Mutating a nanobody against a Thermus nucleotidyl transferase domain

The starting design is a 121-residue nanobody that sits against the N-terminal region of a polymerase nucleotidyl transferase domain-containing protein from Thermus. All structures and binding changes described here come from computation, and none from the lab.

Target sequence: MGNQHHRVDHTSQLESWLGYTADVEVLAPYLEEAVRRLRKALDLEAVYLFGSHARGTADARSDLDLLVVARTHLPPLKRIGLVLELLKDAPWPVEALVLTPEELVERQELPFLRGILKEAVRLFERGKKAP

Starting nanobody: QVQLQESGGGVVGPGGSLRLACAFSGRLSGIVALAWFRQTPGEERDFVAAIKWRGDSTSYGDFVEGRFTITRDNAKNTVNLQMNFLKPEDTADYYCAAAKRFGGRVYFLYWGQGTQVTVSS

The predicted pose of the binder on its target:
């Protein structure tokens, strides 16, 4: 989508009062912040958005569905716990699947992961330009 | 996660008054402001009023013209909007929102489900 956002005169007054740029469109900026936090906390290979937000069918109650690929020795539930703690301020319920790069290669043909990868929107990949 | 719940909407005649309340709870760390917005079908959301989380500084949209007052009641964990001299143009869904700062910007991350105000003769 283009850079055209809402045009509300009161937004600039609100921004002057706050001392910061303010926005009501939060998904993309929050996802950028989420990636920054994940990169600081993990040896991160990639992050993808999937589910209804990736398909453009999300409503106000939809989960934020993330596939996180990171090099880690943590057991799977500890990985998920770390991601959920980092993103505890999210305004959507967060669902996270956290795999190592090797686990992704090994499991990518499973029907569940094939479905995810088919609809995934890349938020970050090591060595690639940000989307 | 911050939870917000609006109440106090209803139907009034022109010139009437309503008082909206927004109950807030949850993890309030990092919240910089609470605000009211309003929206009519097919329109973008309009800023109505805001109050700083720390201190009592307030800001109002120009269309308010002194008719609305935002206050915070820390004992009840509410932010309230007193609306006086209501006009048919004030008919809208009113939303409470809470703002957090990250990445050098402020974002209204948390929203209630809204409360309808209808001003009709």
């Amino acid at each position: 989508m283009g850079n055209q956002h809402h045009r509300v005169d009161h937004t600039s007054q609100l921004e002057s009062w706050l001392g910061y740029t303010a926005d009501v469109e939060v998904l993309a900026p929050y996802l950028e912040e989420a990636v920054r936090r994940l990169r600081k906390a993990l040896d991160l290979e990639a992050v993808y958005l999937f589910g209804s937000h990736a398909r453009g069918t999300a409503d106000a109650r939809s989960d934020l569905d993330l596939l996180v690929v990171a090099r880690t020795h943590l057991p799977p539930l500890k990985r998920i716990g770390l991601v959920l703690e980092l993103l505890k301020d999210a305004p959507w319920p967060v669902e996270a699947l956290v795999l190592t790069p090797e686990e992704l290669v090994e499991r990518q043909e499973l029907p569940f992961l094939r479905g995810i990868l088919k609809e995934a929107v890349r938020l970050f990949e090591r060595g690639k330009k940000a989307p | 996660q911050v939870q917000l719940q609006e109440s106090g909407g209803g139907v009034v005649g022109p010139g009437g008054s309503l008082r909206l309340a927004c109950a807030f709870s949850g993890r309030l760390s990092g919240i910089v402001a609470l605000a009211w917005f309003r929206q009519t079908p097919g329109e973008e959301r309009d800023f109505v009023a805001a109050i700083k989380w720390r201190g009592d500084s307030t800001s109002y949209g120009d269309f308010v013209e002194g008719r609305f007052t935002i206050t915070r009641d820390n004992a009840k964990n509410t932010v309230n909007l007193q609306m006086n001299f209501l006009k048919p143009e004030d008919t809208a869904d009113y939303y409470c929102a809470a703002a957090k700062r990250f990445g050098g910007r402020v974002y209204f991350l948390y929203w209630g489900q809204g409360t309808q105000v209808t001003v009709s003769s």

Residues are numbered sequentially along each chain, without an antibody numbering scheme. The nanobody's CDR2 gathers around the target's helical Trp17. Its CDR3 pairs backbone to backbone with a target strand at Thr21 and Asp23, and reaches a second helix at Val26, Pro29 and Tyr30 and a loop at Asp89 and Pro91. All mutations are in the nanobody.

The Ser57→Val design is set against the starting nanobody, and its predicted binding is weaker. Ser57 in CDR2 packs against the target's Trp17 and hydrogen-bonds to it. The variant has no reliable pose, but valine lacks a hydroxyl, so losing that bond is a plausible cause.

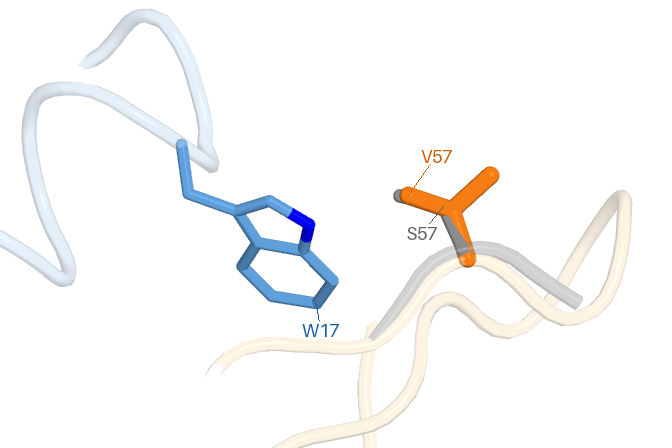
Ser57→Val overlaid on the earlier pose near Trp17, with the old side chain gray, the new one orange and target residues blue. Each close-up shows one of several predicted models, with close polar atoms joined by dashes; a bond that most other predictions lack is treated as absent in the text.

If Ala33→Lys is tested, it is expected to fall behind the starting design. Ala33 in CDR1 rests its methyl group on the target's Trp17. The model cannot place the variant with confidence, perhaps because a long, charged lysine fits poorly beside the aromatic ring.

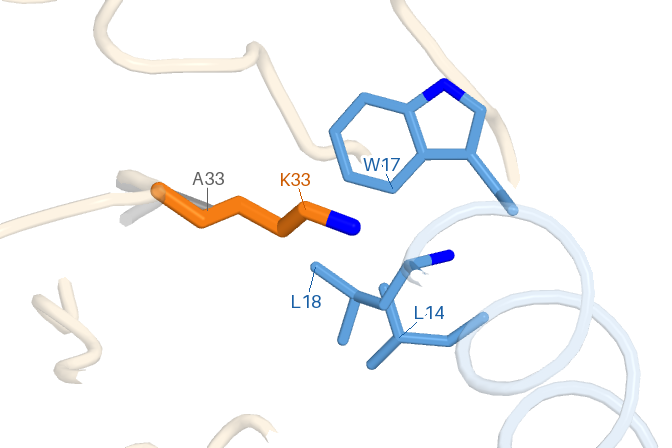
Ala33→Lys overlaid on the earlier pose, with target Leu14, Trp17 and Leu18.

For Arg27→Gln + Ser59→Tyr, the model predicts impaired binding. Arg27 in CDR1 lies against the target's Lys88 despite their like charges, and Ser59 in CDR2 touches Trp17. Glutamine should remove the repulsion, while tyrosine may crowd the tryptophan. The pose is uncertain, and the two effects cannot be separated.

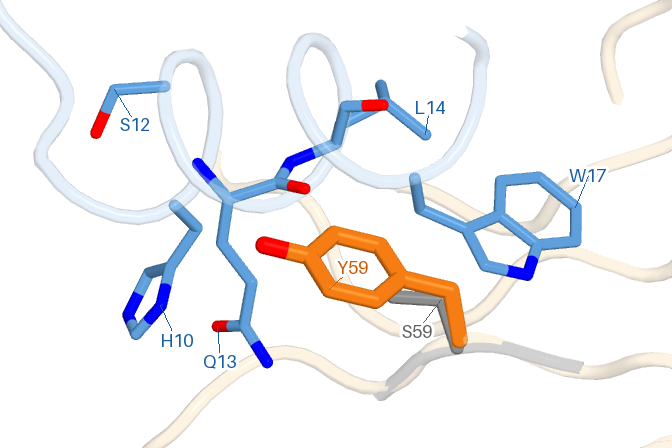
Ser59→Tyr overlaid on the earlier pose, with target Gln13, Leu14 and Trp17 among the residues drawn.

Leu109→Met is likely an improvement, by the model's estimate. Leu109 in CDR3 packs against the target's Val26 and Pro91. Methionine keeps both and adds Tyr30, while the nanobody's Phe108 gains contact with target Leu18. A longer, unbranched side chain seems to reach more of this hydrophobic patch. This becomes the best design so far.

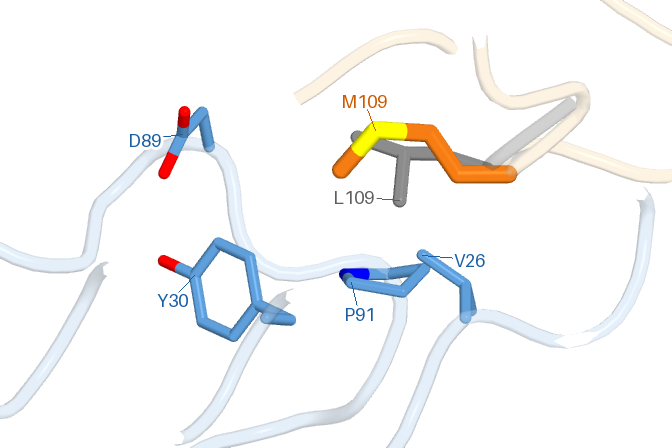
Leu109→Met with target Val26, Tyr30, Asp89 and Pro91.

Compared with the best design so far, Tyr107→Val has stronger predicted binding. Valine at this CDR3 position touches the same target residues as tyrosine: Asp23, Val26 and Pro29. Elsewhere, the nanobody's Ala33, Phe102 and Met109 lose contact with target Trp17, Pro29 and Pro91 respectively, and its Lys100 nears the like-charged target Arg37. These contacts do not explain the gain, though valine's preference for extended backbones may suit the strand pairing. Val107 is carried forward with Met109.

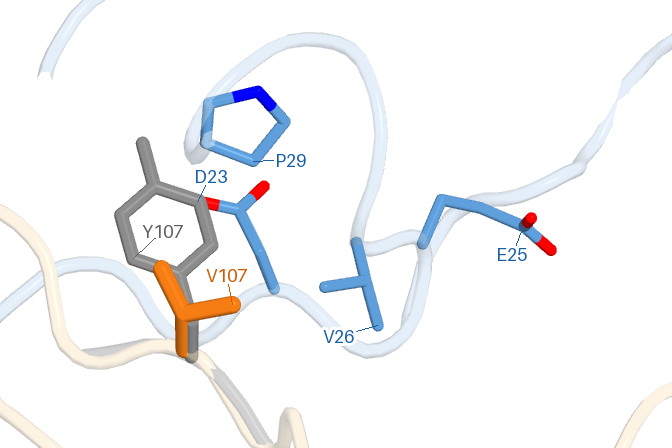
Tyr107→Val with target Asp23, Glu25, Val26 and Pro29.

Arg101→Gly is expected to come out far behind the best design so far. Arg101 in CDR3 both lies against the target's Tyr20 and hydrogen-bonds to it. Glycine has no side chain for either job and may also loosen the loop, which could explain why no dependable pose emerges.

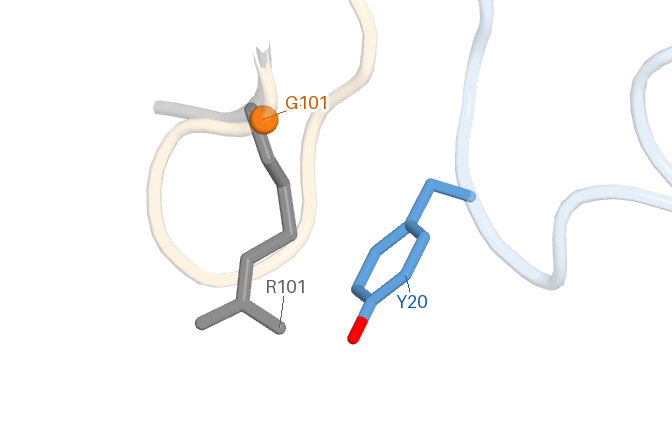
Arg101→Gly overlaid on the earlier pose, with target Tyr20.

The model's output for Ala50→Phe points to severely impaired binding. Ala50 in CDR2 sits directly against the target's Trp17. The variant's placement is unresolved, but a phenyl ring probably takes up space that the tryptophan needs.

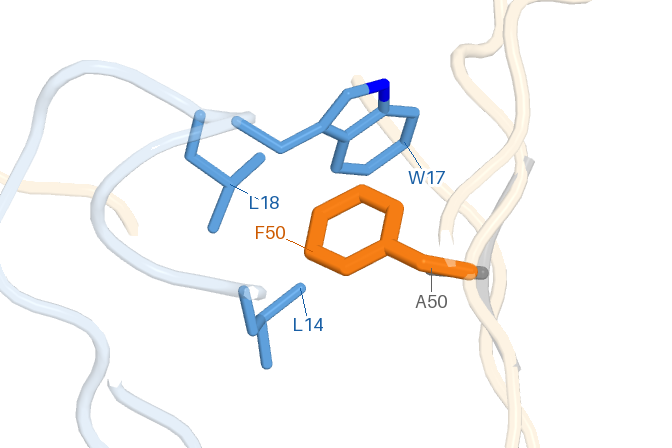
Ala50→Phe overlaid on the earlier pose, with target Leu14, Trp17 and Leu18.

Ala50→Met + Ser59→Val is a large predicted setback. Both original CDR2 residues touch the target's Trp17, and the variant finds no convincing pose. Neither mutation can be blamed alone, although both add bulk, in keeping with a tight fit around the ring.

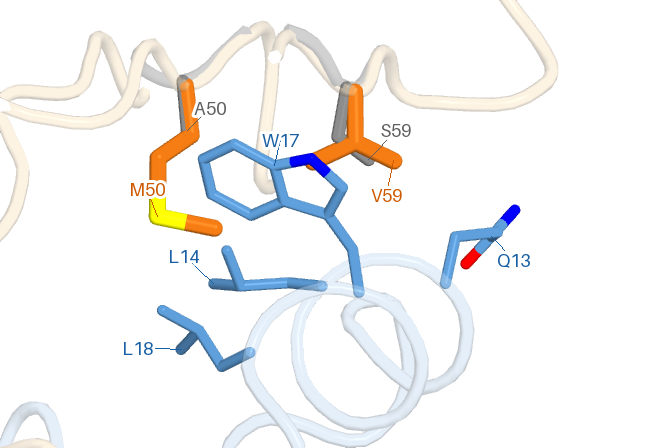
Ala50→Met + Ser59→Val overlaid on the earlier pose, with target Gln13, Leu14, Trp17 and Leu18.

Set against the best design so far, Lys52→Ala + Phe108→Tyr shows far weaker predicted binding. Lys52 in CDR2 lies along the target's Trp17, while Phe108 in CDR3 touches Leu14 and pairs its backbone with Asp23. Alanine shortens one contact surface, and tyrosine brings a hydroxyl into hydrophobic surroundings. Either could be responsible, and the pose is too uncertain to tell.

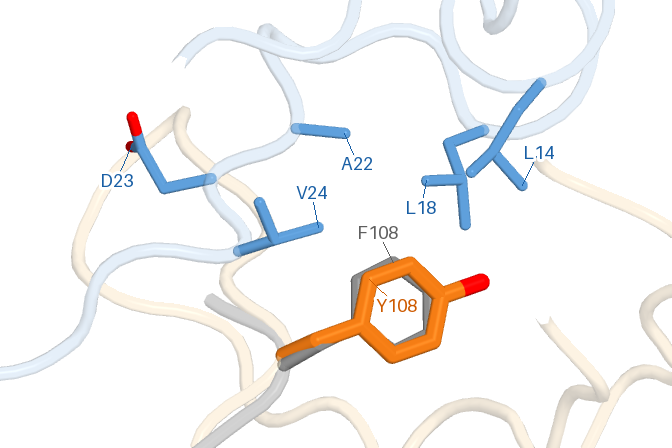
Phe108→Tyr overlaid on the earlier pose, with target Leu14, Leu18, Ala22, Asp23 and Val24.

If Lys52→Ile is tested, it should trail the best design so far by a wide predicted margin. The model no longer settles on a pose. Isoleucine is more hydrophobic than lysine, but its branched shape may be unable to lie along the target's Trp17 in the same way.

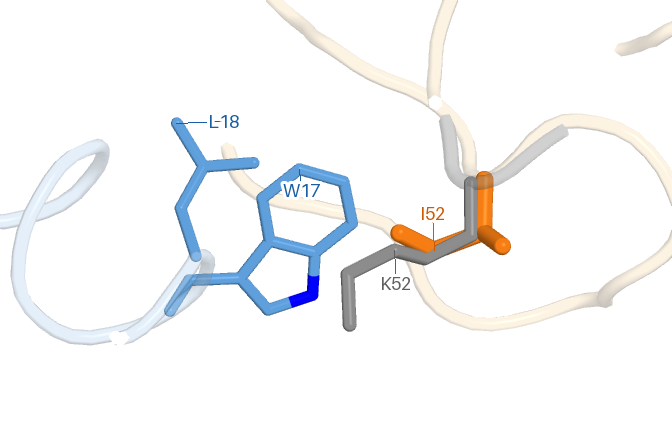
Lys52→Ile overlaid on the earlier pose, with target Trp17 and Leu18.

For Gly104→Tyr, the model predicts greatly impaired binding. Gly104 in CDR3 only grazes the target's Tyr20 and Thr21, so its contacts offer little explanation. The variant has no trustworthy pose, and the bulky ring may disturb the loop where it approaches the target strand.

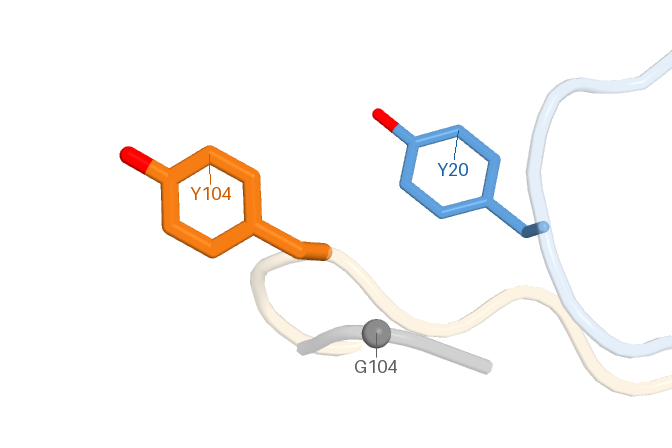
Gly104→Tyr overlaid on the earlier pose, with target Tyr20.

Lys52→Glu is likely a wash, according to the model. Glutamate packs against the target's Trp17 as lysine does, despite the opposite charge. Together with the isoleucine result, this suggests that the position suits a flexible side chain with a polar tip of either sign. The best design so far keeps Lys52.

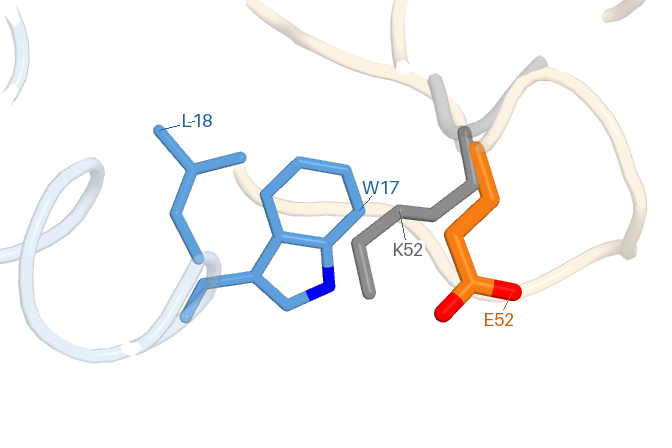
Lys52→Glu with target Trp17 and Leu18.

When Ser57→Leu is compared with the best design so far, its computed binding is far inferior. Like valine, leucine cannot make serine's hydrogen bond to the target's Trp17, and the pose is again doubtful. Both results suggest a need for a small, polar side chain here.

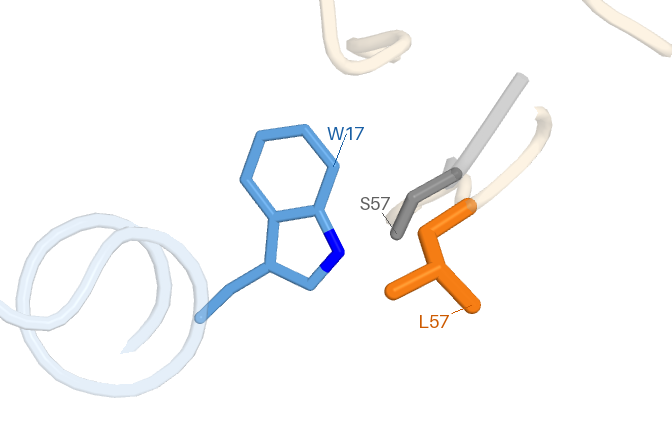
Ser57→Leu with target Trp17.

Arg105→Met is expected to finish well behind the best design so far. In that design, Arg105 in CDR3 forms a salt bridge with the target's Asp23. The variant cannot be placed reliably, but methionine keeps much of arginine's length without its charge, so the lost salt bridge is a likely cause.

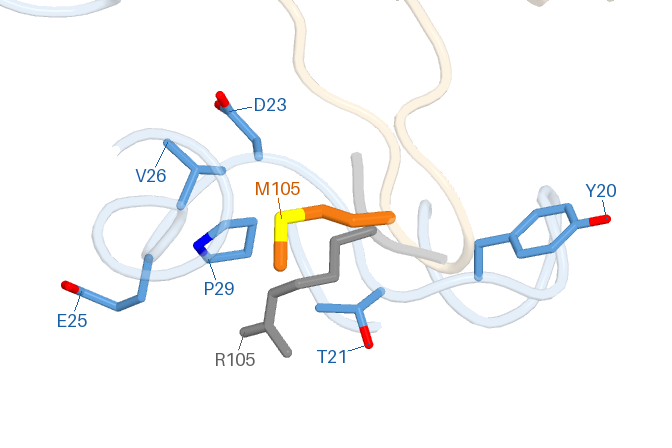
Arg105→Met with target Asp23, Glu25 and neighboring residues.

For Arg54→Ser + Gly104→Arg, the model predicts improved binding. Position 54 in CDR2 has no steady target contact before or after. Arg104 forms a backbone hydrogen bond with the target's Thr21, which glycine only brushed. The nanobody's framework also gains a Gln1 contact with target Pro91 and a Glu44 salt bridge with target Arg7. Arginine may favor a loop shape that extends the strand pairing where tyrosine does not, but neither mutation is tested alone. Both are kept.

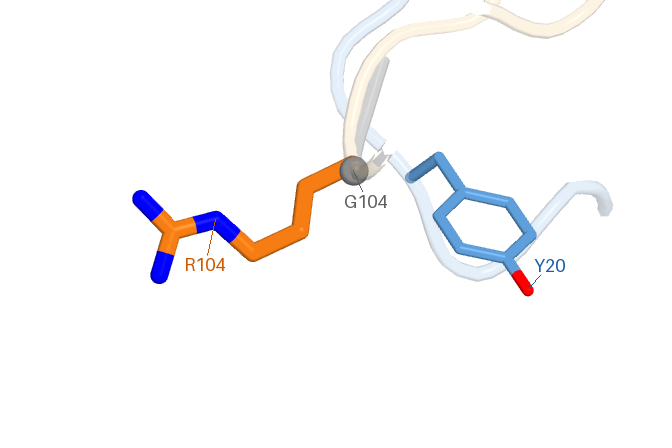
Gly104→Arg with target Tyr20.

The best design overall carries Arg54→Ser + Gly104→Arg + Tyr107→Val + Leu109→Met. Its predicted binding is far better than that of the starting nanobody, and its modelled interface is moderately confident.

Final nanobody: QVQLQESGGGVVGPGGSLRLACAFSGRLSGIVALAWFRQTPGEERDFVAAIKWSGDSTSYGDFVEGRFTITRDNAKNTVNLQMNFLKPEDTADYYCAAAKRFGRRVVFMYWGQGTQVTVSS

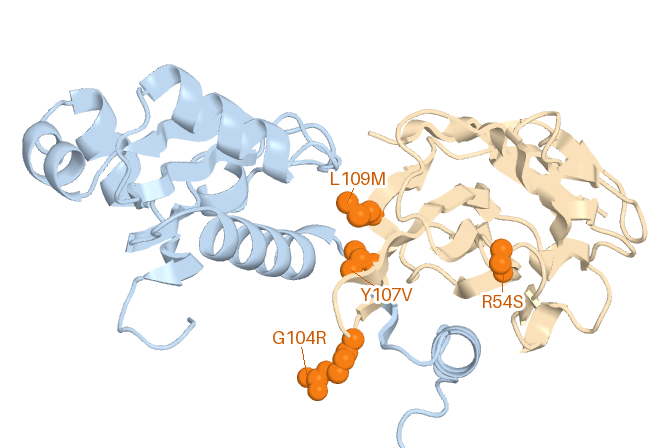
The final complex, with the target pale blue, the nanobody pale orange and side chains that differ from the start as orange spheres.

Against this target, the predictions favor a close fit around Trp17: small binder residues at 33, 50 and probably 59, a hydrogen-bonding serine at 57, and a flexible, polar-tipped residue at 52. They disfavor added bulk around this ring, even when it is hydrophobic.

In CDR3, they favor backbone pairing from positions 104, 106 and 108 to the target's Thr21 and Asp23. The preferred side chains are arginine at 101 for target Tyr20, a positive charge at 105 for target Asp23 and Glu32, and a compact valine at 107 with a flexible methionine at 109 for the hydrophobic surface around target Val26. They argue against removing either of those arginines or placing tyrosine at 104.